# A helical minibinder against a DUF4828 protein

The target is a DUF4828 domain-containing protein from Agrilactobacillus. Its site spans strands and loops, mixing hydrophobic side chains with charged ones, mostly acidic.

Target sequence: MADLFKHSIRWLNDRSQRRKIKRHAKVVENVEPDFSTIFQGKWAFVDPHTKKEHHMVINEQLKIVIDGKLLDGHIIGLSSDLLTFLDHYGFQLKIFAQDFHPAKIYDESSGETYEISDKN

Starting binder, 79 residues: SFREIYEKLAEVLDEILEKVEPGDKPRVKELQEELENGGFASLLKVIRKGIRINFMQGDEEADELKEILDELDEEYEAA

Predicted complex (target, then binder):
């Protein structure tokens, strides 16, 4: 069997894949990303002082519900690695993401940083 | 008046301190110290922090703090 034929096919596939990668990168750069989907979902964290587990839901309107209670406020910042929420009382809640997955929560009202559990 | 609001807030913080879990007691004591040190200037911040502590606890006493906050807002609007 011709090694030349296998080499030619690999070369063509590599060029096709490079073109797809370049086109993918251009499409990603030209499309406004929907960062909200990174943060939407059900998350858990433990308060290190009380040892209680808290459950946070971020819905499609980016409303934040903690332990079944709505936290009044609104989003003031959204990026691929940070959601910033301003609560009704003037405190920021900052949700940090790593690799498109929420990892930490900073709550300005208490000055606490919580680790987000991956046990969903 | 601001003095009446201050005294009511101090009383509510004592009640909250009695009811919160041991892990939250330092947070409440810090609020009491902030109120004592800051006087009337600290009212708004202390009330709002107290509401957020109770929110995480699921405590009914957030309603009392919200009422005090409404009274404070009315004092500012009465200008």
């Amino acid at each position: 069997m011709a090694d030349l034929f296998k080499h030619s096919i690999r070369w063509l596939n590599d060029r096709s894949q490079r073109r797809k990668i370049k086109r993918h990168a251009k499409v990603v750069e030209n499309v406004e990303p929907d960062f909200s989907t990174i943060f939407q979902g059900k998350w858990a964290f433990v308060d290190p002082h009380t040892k209680k587990e808290h459950h946070m839901v971020i819905n499609e309107q980016l409303k934040i519900v903690i332990d079944g209670k709505l936290l009044d406020g609104h989003i003031i910042g959204l990026s691929s690695d940070l959601l910033t929420f301003l609560d009704h009382y003037g405190f920021q809640l900052k949700i940090f993401a790593q690799d498109f997955h929420p990892a930490k929560i900073y709550d300005e009202s208490s000055g606490e940083t919580y680790e987000i559990s991956d046990k969903n | 008046s601001f003095r009446e609001i201050y005294e009511k807030l101090a009383e509510v913080l004592d009640e909250i301190l009695e009811k919160v879990e041991p892990g939250d007691k330092p947070r409440v004591k810090e609020l009491q110290e902030e109120l004592e040190n800051g006087g009337f200037a600290s009212l708004l911040k202390v009330i709002r922090k107290g509401i957020r502590i109770n929110f995480m606890q699921g405590d009914e006493e957030a309603d009392e703090l919200k009422e005090i906050l409404d009274e404070l807002d009315e004092e500012y609007e009465a200008a």

The binder's third helix lays Arg48, Lys49, Ile51, Arg52, Phe55 and Met56 against the site, while its Glu21 and Arg27 form additional salt bridges. All structures and effects on binding are a model's predictions, not measurements. Each trial mutates the best design so far, called the reference, and is judged against it.

## The third helix and its surroundings

In the first trial, Arg48Leu/Phe55Tyr/Leu69Phe is predicted to impair binding severely. Binder positions 48 and 69 leave target Tyr89 for a patch around Phe35 and Phe100, and position 55 trades the target's Ile66 and Lys69 to Leu71 for His101. The binder sits differently altogether, and no single mutation can be blamed.

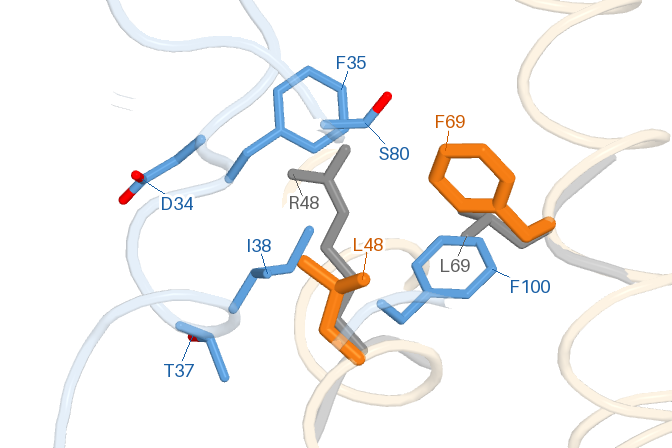
Arg48Leu and Leu69Phe near target Phe35 and Phe100, with the old binder overlaid on the new pose (old side chains gray, new ones orange, target residues blue). Each close-up shows one of several predicted models, with close polar atoms joined by dashes; some don't hold up in repeat predictions, and the text doesn't count them.

Glu21Tyr/Gly23Asn/Gln57Asn is predicted to bind much worse. Tyrosine cannot replace the salt bridge from binder Glu21 to target Lys52, and Asn23 and Asn57 contribute little contact. Binder Arg27 also loses target His49 and Glu112, so lost charge pairing is a plausible cause.

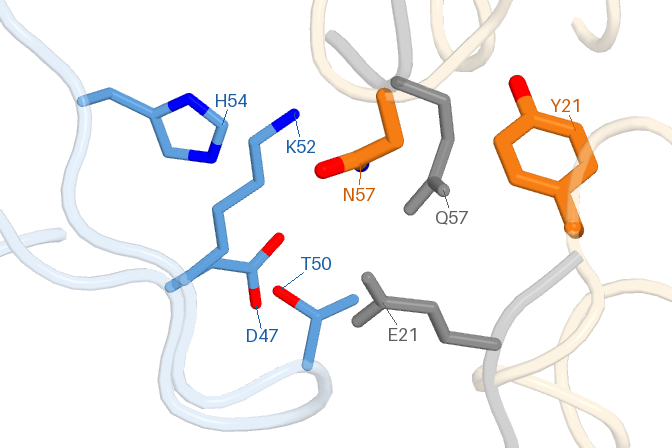
Gln57Asn and Glu21Tyr, with target Asp47, Thr50, Lys52 and His54.

With Gly23Leu/Arg52Tyr/Phe55Tyr, the predicted effect is strongly negative, and the binder cannot be placed reliably. Binder Arg52 pairs with target Asp87 and Asp107 in the reference. Removing its charge may matter, although the other mutations could share responsibility.

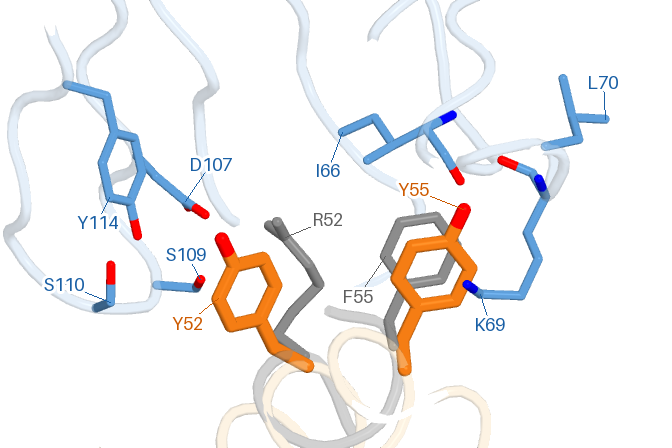
Arg52Tyr and Phe55Tyr superposed on the earlier pose, near target Ile66, Lys69, Asp107 and Ser109.

Lys19Asn/Glu67Pro/Asp70Glu is predicted to improve binding. These positions, in the binder's first and fourth helices, make no lasting contact with the target before or after, so contacts do not explain the gain. All three mutations enter the reference.

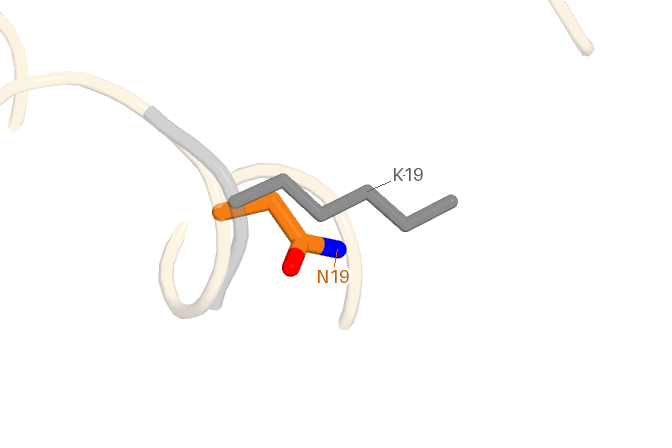
Lys19Asn, with no target residue near enough to draw.

## Around target Tyr89 and Phe91

Arg48Glu makes the modelled interaction far weaker and leaves its geometry uncertain. Binder Arg48 lies against target Tyr89 and Phe91. Glutamate is shorter and negative, probably a poor match for aromatic faces with acidic neighbours such as target Asp87.

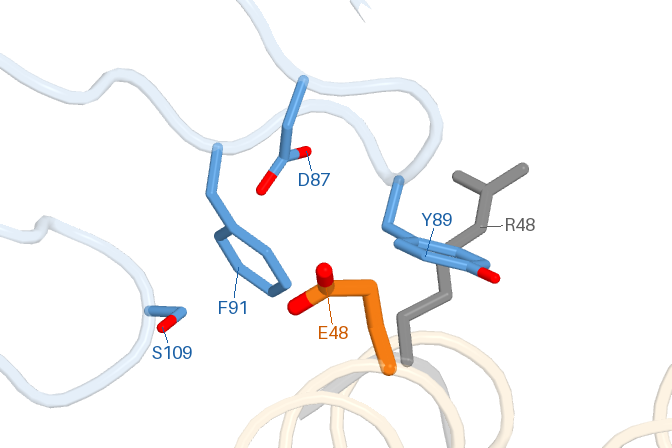
Arg48Glu overlaid on the earlier pose, with target Asp87, Tyr89 and Phe91.

Ile51Tyr is predicted to be highly damaging. Both side chains touch target Tyr89, but the binder shifts: its first helix meets target Ala2 and Phe5, and its Arg27 loses the salt bridges to target Asp47 and Glu112. The larger ring seemingly fits only by displacing the binder.

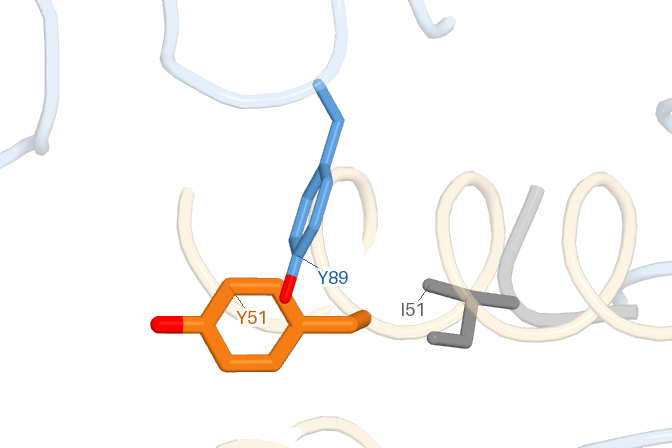
Ile51Tyr beside target Tyr89, with the old binder superposed on the new pose.

For Arg52Lys, the predicted effect is sharply negative, with no dependable placement. Binder Arg52 bridges target Asp87 and Asp107, hydrogen-bonds to Ser109 and rests against Leu71 and Phe91. Lysine keeps the charge, which suggests that the site needs arginine's broad guanidinium group, able to engage several partners at once.

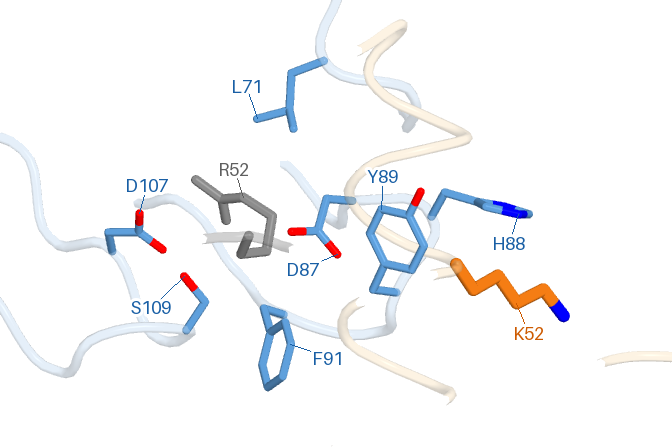
Arg52Lys set on the earlier pose, among target Leu71, Asp87, Phe91, Asp107 and Ser109.

The Arg48Tyr variant is predicted to bind far worse, and no clear arrangement emerges. A ring might seem a natural partner for target Tyr89 and Phe91, but arginine's flexible reach and positive charge apparently suit them better.

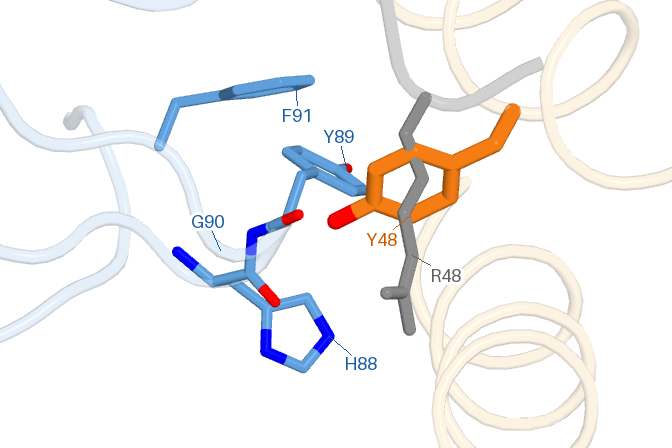
Arg48Tyr placed on the earlier pose, beside target Tyr89 and Phe91.

## The polar rim and flanking helices

Asp24Asn is predicted to be advantageous. Asp24, in the binder's second helix, sits near the like charge of target Asp47, whereas Asn24 merely brushes target Thr50. A neutral amide of similar size probably relieves the repulsion. Binder Arg48 also gains a hydrogen bond to the backbone of target Tyr89. The mutation is carried forward.

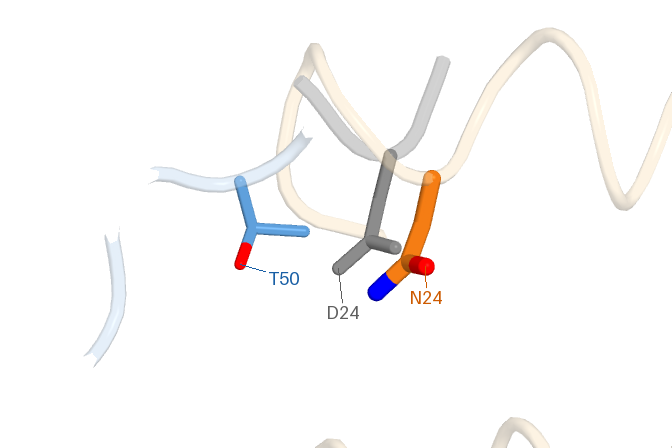
Asp24Asn next to target Thr50.

The same exchange in the fourth helix, Asp63Asn, is predicted to impair binding greatly. Neither residue holds on to the target. Binder Arg52 loses its packing against target Phe91, but the contacts do not show why.

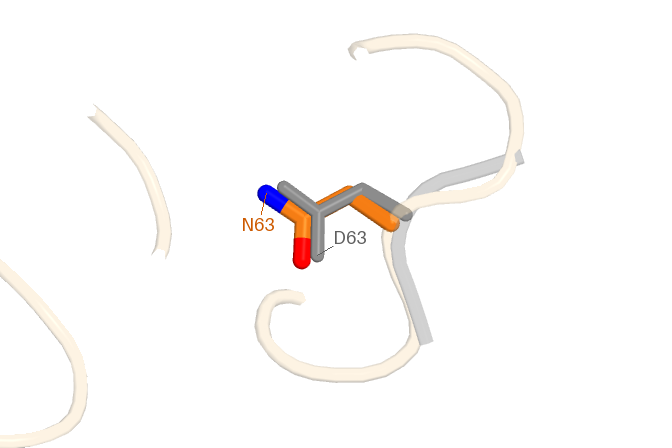
Asp63Asn, with no target residue within drawing range.

With Glu15Ile, the modelled interaction gets stronger. This first-helix position has no stable target partner in either form, so the effect appears indirect. Binder Glu70, introduced earlier, now lies against target Tyr89 and hydrogen-bonds to it, while binder Leu69 releases that ring. Ile15 joins the reference.

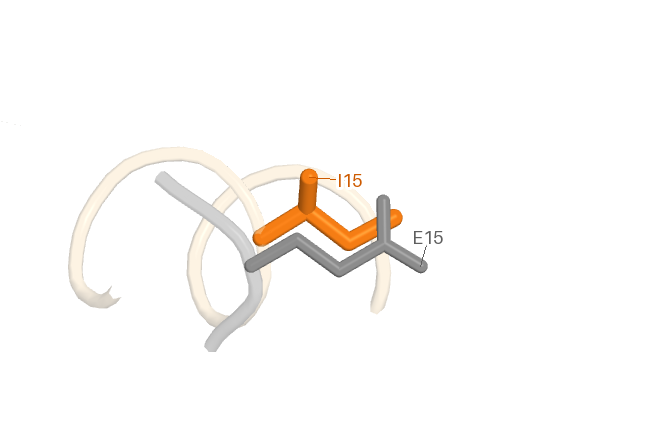
Glu15Ile, too far from the target for any of its residues to appear.

## Along the third and fourth helices

Ile53Phe has a strongly negative predicted effect. Position 53 forms no persistent target contact either way, but its neighbours change: binder Arg52 loses target Leu71, and binder Met56 loses target Phe45 and His54. New polar links, from binder Gln57 to target Tyr114 and binder Asp63 to target Lys69, apparently fail to make up for that packing.

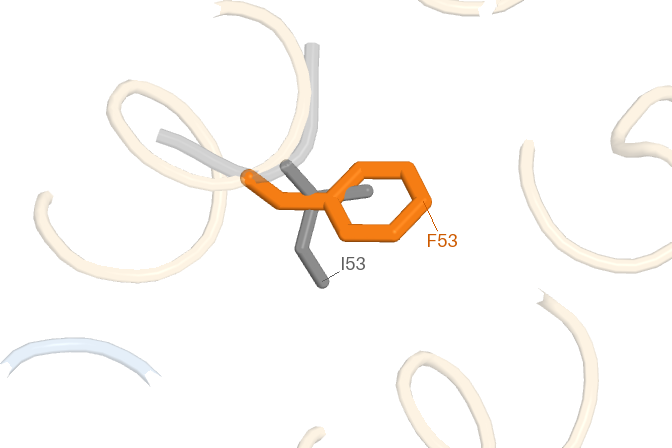
Ile53Phe, with no target residue close enough to show.

In the combination Lys8Arg/Ile53Phe/Asp73Leu, the same mutation is predicted to be tolerated, leaving binding about unchanged. Binder Leu73 settles against target Tyr89, which Asp73 only grazes, while positions 8 and 53 stay disengaged. That ring also gains packing from binder Arg52 and loses it from binder Glu70. Leu73 may offset the cost of Phe53, but its effect cannot be separated from that of Arg8. The reference stays as it is.

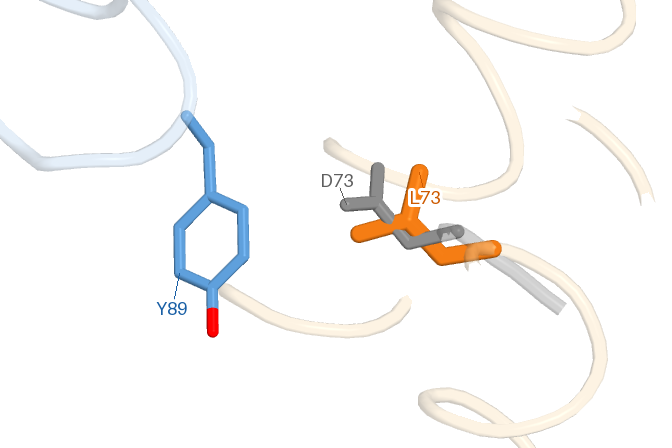
Asp73Leu beside target Tyr89.

Ser1Gly/Leu44Ala/Arg48Lys is predicted to bind much worse. Binder Lys48 still meets target Tyr89 and Phe91 but lacks arginine's hydrogen bond to the backbone. Binder Glu70 also loses target Tyr89, and binder Arg52 loses target Phe91. Positions 1 and 44 have no regular target partners, yet trimming Leu44 could loosen the binder's fold, so lysine may not be solely responsible.

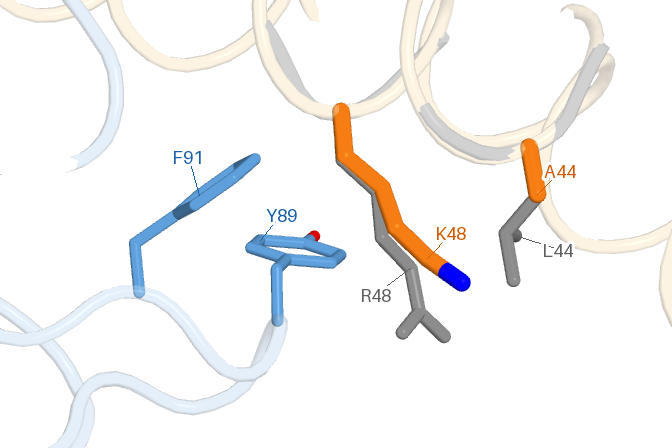
Arg48Lys and Leu44Ala, with target Tyr89 and Phe91.

## The second helix

Glu34Met is predicted to be very damaging, and the binder's position becomes uncertain. Binder Glu34 makes no sustained contact with the target, so the interface offers no explanation.

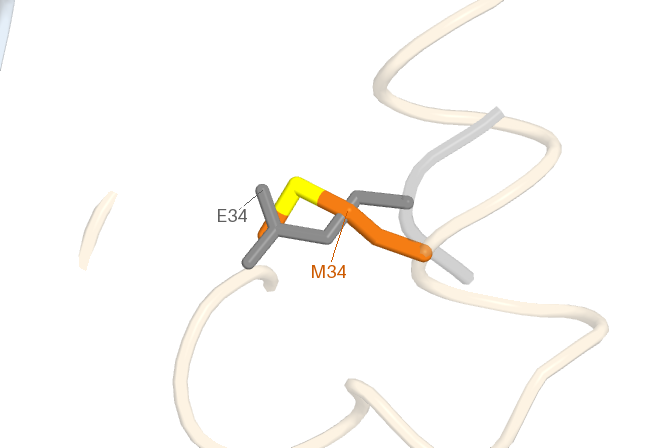
Glu34Met overlaid on the earlier pose, with no target residue nearby to draw.

Gly23His makes the modelled interaction much weaker. Binder Gly23 skims target His49 and Thr50, whereas histidine presses against Thr50. This close approach may leave little room for a side chain, a reading consistent with the earlier combinations containing Asn23 or Leu23.

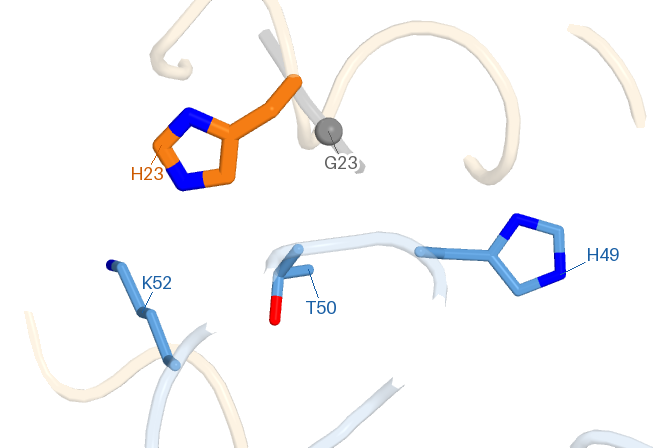
Gly23His near target His49, Thr50 and Lys52, with the old binder overlaid on the new pose.

## The whole interface

The best design carries Glu15Ile/Lys19Asn/Asp24Asn/Glu67Pro/Asp70Glu and is predicted to bind far better than the start, with a confidently modelled interface.

Final sequence: SFREIYEKLAEVLDIILENVEPGNKPRVKELQEELENGGFASLLKVIRKGIRINFMQGDEEADELKPILEELDEEYEAA

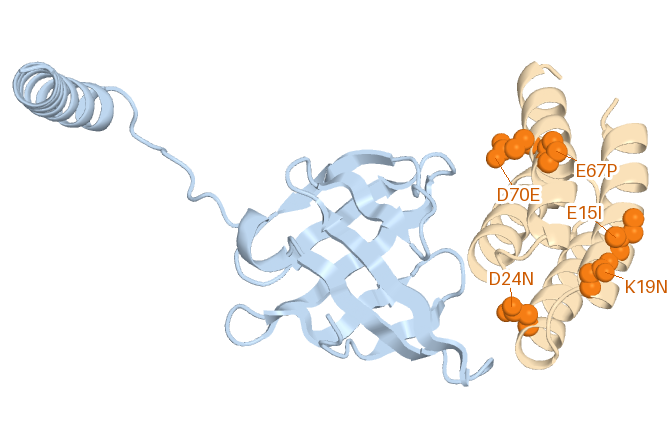
The final complex, with the target pale blue, the binder pale orange and side chains that differ from the start as orange spheres.

The predictions favor an interface built on the binder's third helix. They call for arginine at 52 to pair with target Asp87 and Asp107, arginine at 48 against target Tyr89 and Phe91, and a compact hydrophobic residue such as isoleucine at 51. Binder Phe55 and Met56, neither varied alone, cover the hydrophobic surface around target Phe45, Ile66 and Leu71.

At the rim, the favored design matches charges: binder Glu21 with target Lys52, binder Arg27 with target Asp47 and Glu112, and a neutral residue at binder position 24. It keeps glycine at 23 and offers target Tyr89 a hydrogen bond from Glu70. The predictions argue against an acid near target Asp47, added bulk at binder positions 23 or 51, and lysine as a stand-in for Arg52. They also warn against assuming that binder positions without target contacts, such as 34, 53 and 63, are free to change.